Target, 2-iminobutanoate/2-iminopropanoate deaminase from Atribacterota: MDSIQVVVAGPKNVPYSGALYAGDFIYVSGQVPLDESKQVVGEDIETQTTFVLEKIETLLAKAGANLNHIVKTTVFLTDMKNFSKMNEAYGKKFKDIYPCRSCIEVGQLPAPVLIEIEAIAYFPKK
Starting binder, an 89-residue minibinder: NEALRELFNFFKILVGSKMDVSFAMLIFLISDLKEAAEEEEDKEIKKALEKLSKKLRKKAKKVNYKDKKEARKLLKTFYKELKKIVKKE

Modelled complex:
Amino acid sequence: MDSIQVVVAGPKNVPYSGALYAGDFIYVSGQVPLDESKQVVGEDIETQTTFVLEKIETLLAKAGANLNHIVKTTVFLTDMKNFSKMNEAYGKKFKDIYPCRSCIEVGQLPAPVLIEIEAIAYFPKK
Amino acid sequence: NEALRELFNFFKILVGSKMDVSFAMLIFLISDLKEAAEEEEDKEIKKALEKLSKKLRKKAKKVNYKDKKEARKLLKTFYKELKKIVKKE
């Protein structure tokens, strides 16, 4: 009951998990808009935001959860001028409750991308 | 083959759900197919999983994800193909 459960393992040979279930929460590592071959998906912020949120949605589905269970996101942008367009794409992915959110501009992300999003979902077990 | 079991179960969950099919979803399934193939000891099953992965990648690039019926049909088609492979194992 109190143990940490790996929902999604991280990439091979890196020191992080993809997603963990602990207590009533699912913690999702920051997602970047890279495909299975490490290629960037989309050239604009709208496409990259959508893809990242869909990656998070897919990871949550492995635990039986969905985007509506998210209670917190952190959005990392390489350029705050993208904030409004990011918001537009981001807003389309949530229906009932918007998560709590921080959005910050960072000097660099670990890939040549415009955005990274991490998430925490509330999903109590029965 | 644990990876194949996990892939089959996840595929089944996605087919039975009402989730919209997205490119990201298919990318995860492609990755899981590749992992199952790497773990597979049976040469014929391994080749089938590799072929399925490549076929899914090609189709995933061409799907109009705004057409929810087209995207879901693709998911269901590939689930049926995976079921045939699993029955041979």

The binder meets a patch of the target made of helix residues from T47 to K62 and loop residues K12, L34 to S37 and V41. The patch is mixed: F51, L59, A61 and V41 offer greasy surface, D35, E36, E54 and E57 carry negative charge, and K12, K55 and K62 carry positive charge. In the starting design, helix 2 of the binder does most of the work. Its F23, A24, I27 and F28 gather around the target's F51, K55 and neighbors, while its D32 forms a salt bridge with the target's K62. F10 on helix 1 covers T58, A61 and K62, and R57 on helix 3 pairs with D35 and E36. Structures and binding effects alike come from modelling, not measurement, so read every effect as a prediction.

Problem: A candidate carries I to V at position 27, on helix 2, and A to L at position 71, on helix 4. How does it compare with the starting design?

Solution: It is more likely to bind, by the model, and becomes the running best. V27 keeps I27's contacts with the target's D35, E36 and F51, so a slightly smaller greasy side chain still suits this spot. Position 71 has no steady target contact before or after. Elsewhere, Y65 gains packing on T47 and R57 loses its salt bridge with E36. The two substitutions can't be credited separately.

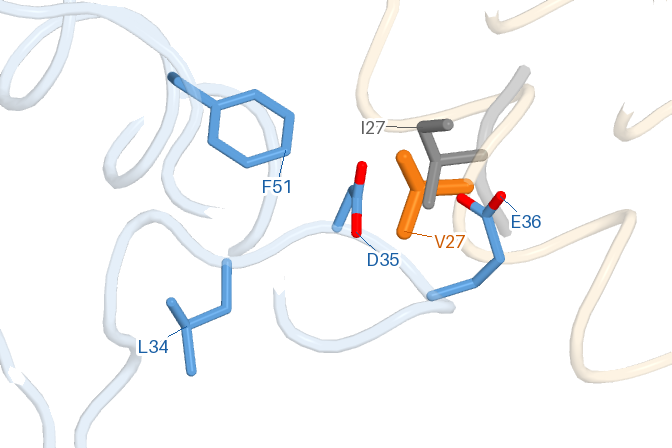
I to V at position 27, with the old side chain gray, the new one orange and the target's L34, D35, E36 and F51 blue. The close-ups each come from a single predicted structure, whose polar contacts are dashed; the description keeps to bonds found in a majority of the models.

Problem: On helix 1, the next candidate has F to W at position 10. Does a larger aromatic ring suit this place?

Solution: The substitution is predicted to be strongly deleterious, and the running best stands. F10 packs on the target's T58 and K62. With W10 the model finds no placement it trusts, so there are no new contacts to compare. W is bulkier than F, and the likely reason is that the space here doesn't admit it.

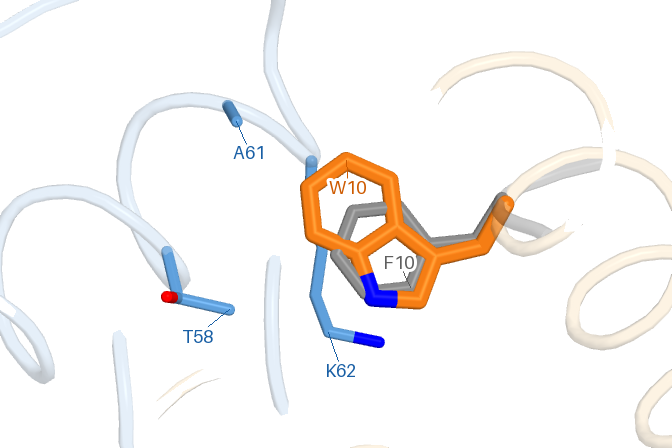
F to W at position 10, laid onto the earlier design's pose, beside the target's T58, A61 and K62.

Problem: Now consider F to D at position 10 together with Y to S at position 65, in a loop. What happens when both aromatic rings go?

Solution: Predicted affinity decreases, and the running best is unchanged. D10 makes a salt bridge with the target's K62 but no longer packs on T58. S65 loses Y65's packing on V41 and T47. The new charge pair probably doesn't repay the lost greasy contact, though the pair of substitutions hides each one's share.

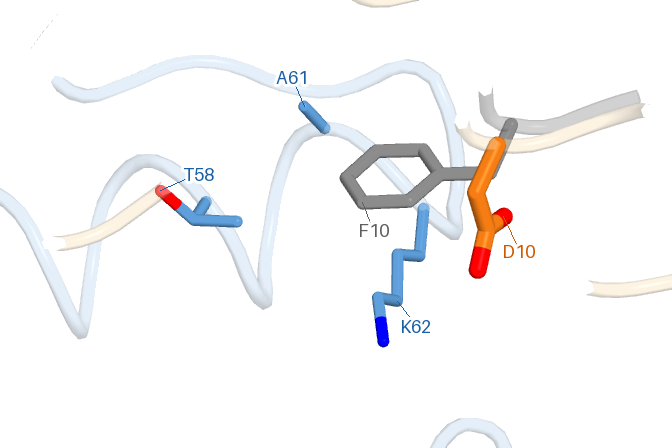
F to D at position 10, beside the target's T58, A61 and K62.

Problem: S to H at position 31, on helix 2, is tried alone. Does a larger polar side chain change anything?

Solution: It is predicted to be neutral, so the running best stays in place. S31 only grazes the target's E36, and H31 has no steady contact at all. With so little at stake in either version, a small effect is unsurprising.

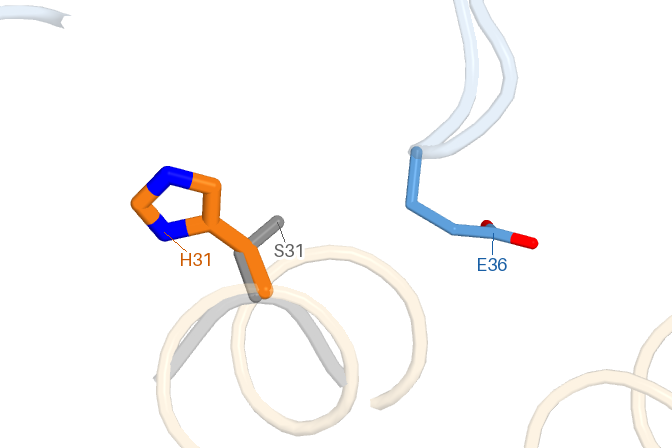
S to H at position 31, beside the target's E36.

Problem: Three substitutions arrive together on helix 2: A to V at position 24, F to Y at position 28 and S to E at position 31. Can the helix absorb them?

Solution: This candidate is far less likely to bind, by the model, and is not carried forward. In the running best, A24 packs on the target's F51, E54 and K55, F28 packs on K55, T58 and L59, and S31 has only a glancing contact with E36. The model can't place the new version with confidence. E31 would bring negative charge toward E36, a possible cause, but any of the three could be responsible.

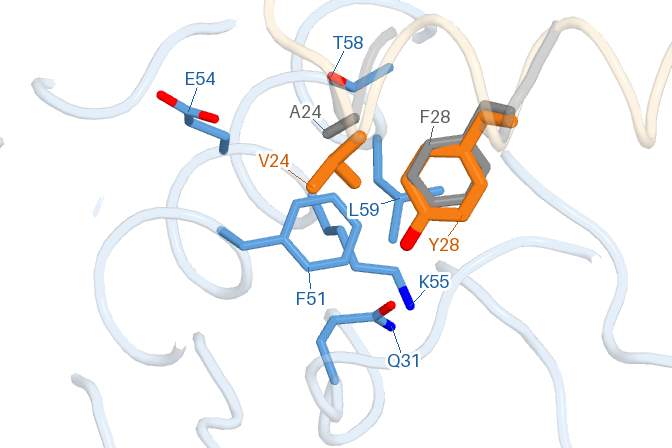
A to V at position 24 and F to Y at position 28, laid onto the earlier design's pose, beside the target's Q31, F51, E54, K55, T58 and L59.

Problem: Another helix 2 candidate pairs A to S at position 24 with I to Y at position 30. Is it an improvement?

Solution: No, the pair is predicted to be highly damaging, and the running best remains. A24 packs on the target's F51, E54 and K55, and I30 packs on E36. Neither new side chain has a dependable modelled position. S is only a little larger than A, but it is polar, and Y is much bulkier than I. Either change might be at fault.

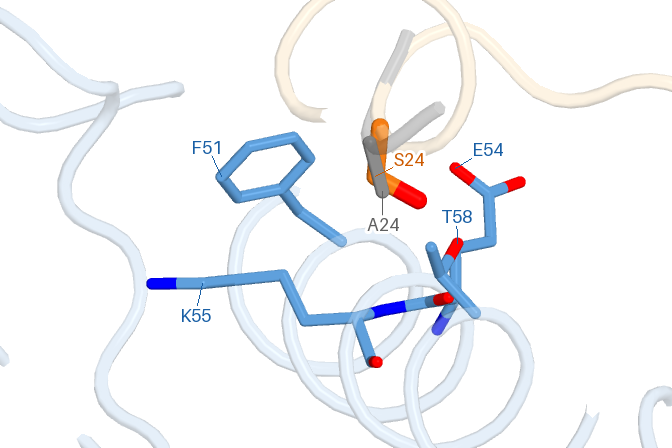
A to S at position 24, beside the target's F51, E54, K55 and T58.

Problem: F to M at position 23, on helix 2, is joined by R to H at position 57, on helix 3. Do these replacements serve as well?

Solution: Predicted affinity decreases sharply, so the running best holds. F23 packs on the target's V41 and F51, while R57 at this stage makes only slight contact with E36 and S37. The modelled complex is too uncertain to show what M23 and H57 do instead, and the contacts don't reveal which one matters.

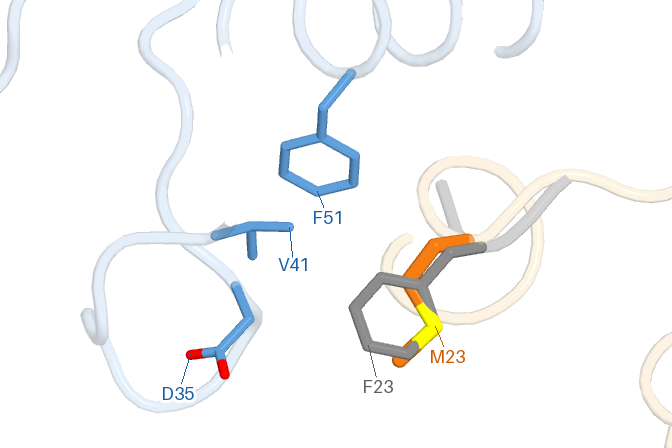
F to M at position 23, laid onto the earlier design's pose, beside the target's D35, V41 and F51.

Problem: In the loop, Y to I at position 65 is tested by itself. Is the aromatic ring needed?

Solution: Apparently not: the substitution is predicted to be beneficial, and this candidate is the new running best. Oddly, the visible contacts shrink. Y65 packs on the target's V41 and T47, and I65 just brushes both. The contacts therefore don't explain the gain.

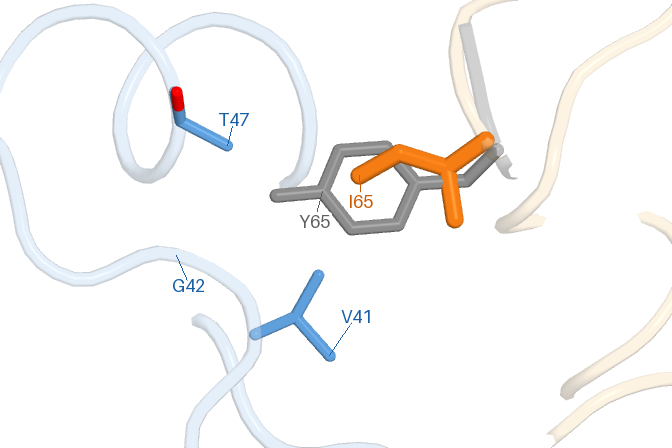
Y to I at position 65, beside the target's V41, G42 and T47.

Problem: S to D at position 22 puts a negative charge in the loop just before helix 2. How does the target receive it?

Solution: Badly; the candidate is far less likely to bind, by the model, and the running best doesn't change. S22 packs on the target's E54, and D22 leaves the model without a reliable placement. Repulsion between two negative charges is the probable reason.

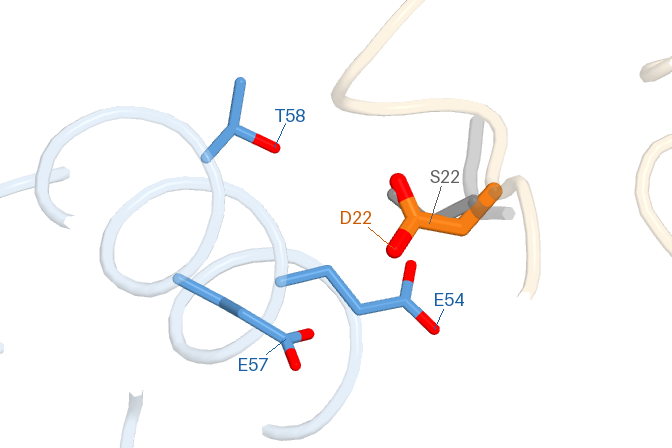
S to D at position 22, beside the target's E54, E57 and T58.

Problem: Two residues earlier in the same loop, D to P at position 20 is tried. Does the loop accept it?

Solution: The substitution is predicted to be tolerated, with no real change, and the running best stays. D20 has no steady target contact, and P20 adds only a faint touch on the target's E57. A position this marginal has little influence on the interface.

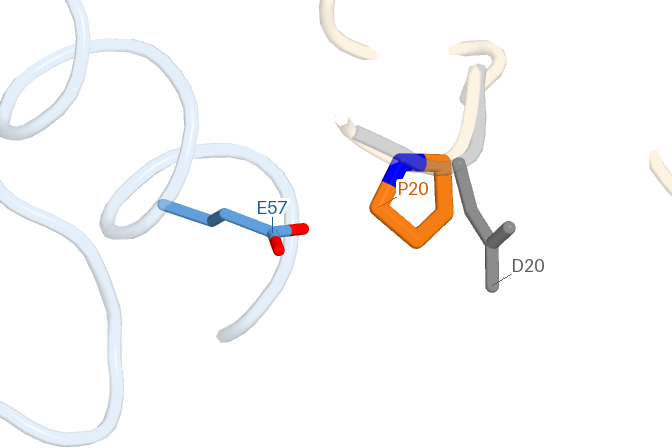
D to P at position 20, beside the target's E57.

Problem: Helix 2 changes twice in one candidate, with F to R at position 23 and F to L at position 28. Can two aromatic rings be given up?

Solution: Yes, the pair is predicted to be advantageous and is carried forward as the running best. R23 keeps F23's packing on the target's F51 but drops V41. L28 retains all of F28's contacts, with K55, T58 and L59, and M25 now packs on T58. A positive side chain near the acidic D35 and E36 plausibly helps, but the gain belongs to the pair.

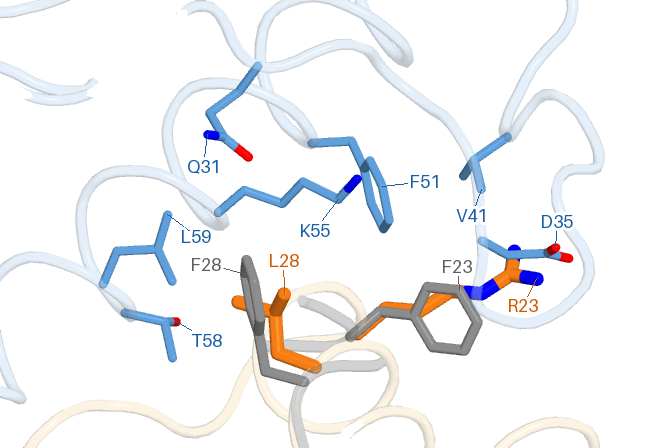
F to L at position 28 and F to R at position 23, beside the target's Q31, D35, V41, F51, K55, T58 and L59.

Problem: Three substitutions come next: E to D at position 39, on helix 2, with K to Y at position 68 and V to A at position 86, both on helix 4. What do they do together?

Solution: Predicted affinity increases, giving a new running best. D39 forms a salt bridge with the target's K12, which E39 barely reached. Y68 packs on E54 and hydrogen-bonds to it, where K68 had no steady contact. Position 86 touches nothing steadily in either version. F10 also packs on A61 and R23 pairs with E36, while R57 loses its salt bridge with E36 and its hydrogen bond to S37. The new polar contacts probably help, but no single substitution can claim the result.

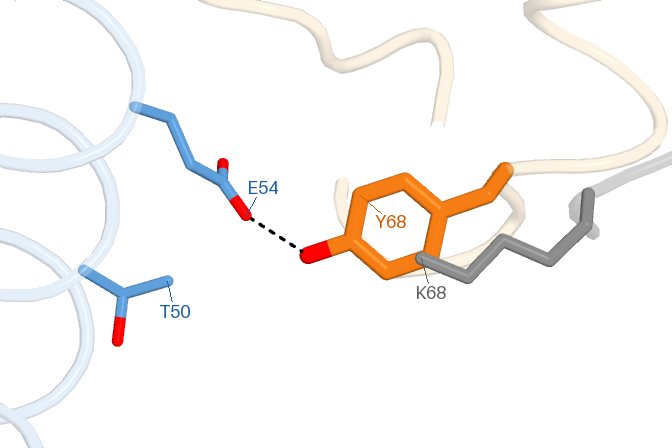
K to Y at position 68, with the old binder laid onto the new pose, beside the target's T50 and E54.

Problem: S to A at position 53, on helix 3, removes a small polar group. Does it matter?

Solution: It is predicted to be neutral, and the running best is kept. Position 53 has no steady target contact with either residue. R57 recovers its salt bridge with the target's E36 and its hydrogen bond to S37, yet the prediction hardly moves.

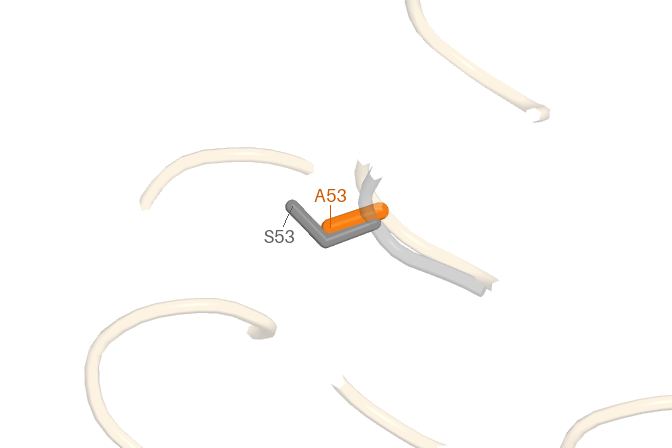
S to A at position 53, with no target residue close enough to be drawn.

Problem: On helix 2, A to R at position 24 is combined with S to E at position 31. Does a long charged side chain work at 24?

Solution: The combination is predicted to be severely deleterious, leaving the running best as it was. A24 packs on the target's F51, E54 and K55, and S31 merely skims E36. No trustworthy placement emerges for R24 or E31. R is far larger than A, which may be too much for a close-packed spot, but E31 could share the blame.

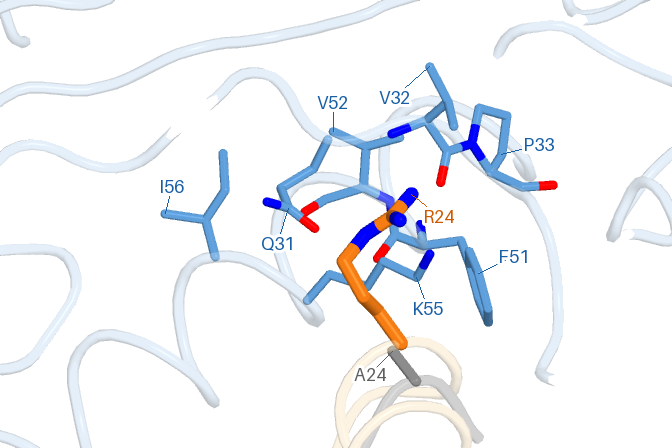
A to R at position 24, laid onto the earlier design's pose, beside the target's Q31, V32, P33, F51, V52, K55 and I56.

Problem: R to E at position 23, again on helix 2, reverses a charge. What follows?

Solution: By the model, the candidate is much less likely to bind, and the running best survives. R23 makes a salt bridge with the target's E36 and packs on F51. E23 has no confidently modelled contacts. Its negative charge would face D35 and E36, so repulsion is the likely cause.

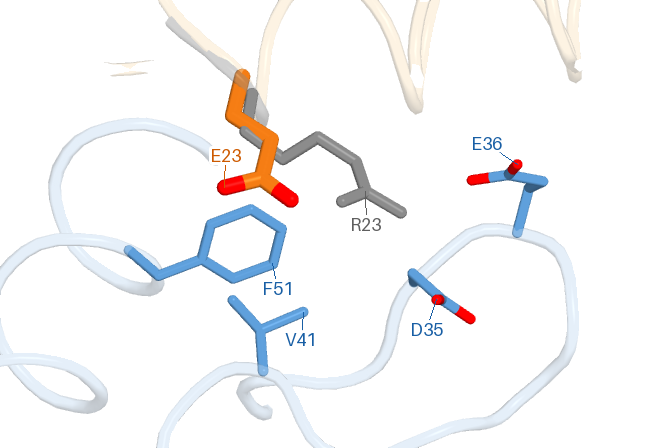
R to E at position 23, beside the target's D35, E36, V41 and F51.

Problem: R to S at position 57, on helix 3, swaps a long charged side chain for a short polar one. Is that a loss?

Solution: It is predicted to be beneficial, and the candidate replaces the running best. R57 packs on the target's E36; S57 still does, and adds a hydrogen bond to it. K61 nearby gains a hydrogen bond to S37. These extra polar contacts may account for the gain.

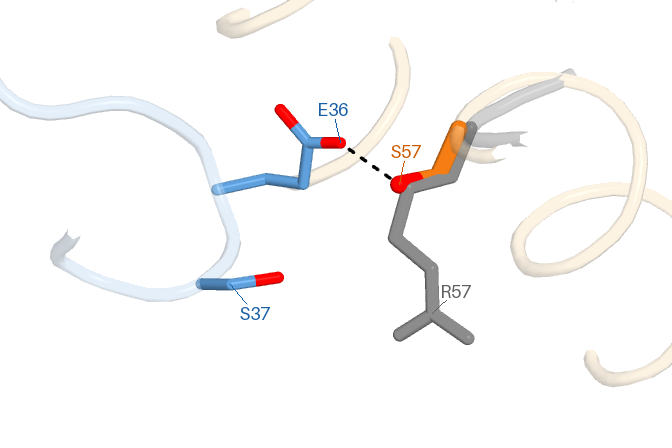
R to S at position 57, beside the target's E36 and S37.

That candidate is the best overall, and it is predicted far more likely to bind than the starting design: NEALRELFNFFKILVGSKMDVSRAMLVLLISDLKEAAEDEEDKEIKKALEKLSKKLSKKAKKVNIKDYKELRKLLKTFYKELKKIAKKE

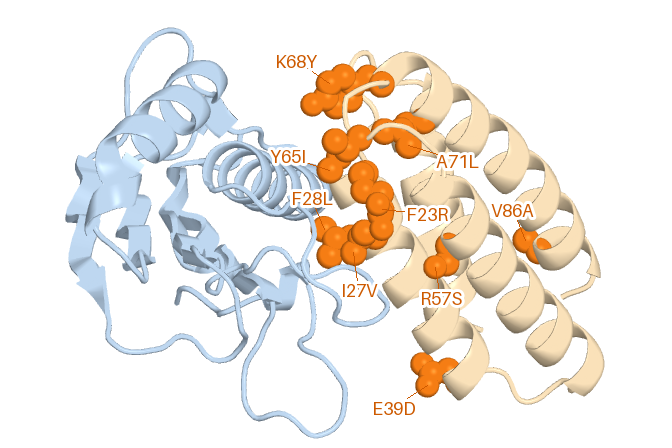
The whole final complex, with the target pale blue, the binder pale orange and the side chains that differ from the start shown as orange spheres.

What does this target want from a binder? The predictions favor a helix 2 with modest greasy side chains against the target's F51, K55, T58 and L59: V at 27 and L at 28 both appear in improved designs, though each arrived with a partner. Position 24 is best left as A, since V, S and R all came with steep predicted losses, always alongside other substitutions. Position 10 favors F; W alone fails badly, and D does worse in company with a change at 65.

Charge should oppose the target's. Near D35 and E36, R suits position 23, and E there is strongly disfavored. Near E54, keep negative charge away from position 22; Y at 68 can pack and hydrogen-bond there. Near K12 and K62, acidic residues fit, as D39 and D32 show in the final model. At position 57 a short polar S is enough beside E36. Position 65 accepts I for reasons the contacts leave open, and positions 20, 31 and 53 tolerate the single substitutions tried, so they offer little to gain.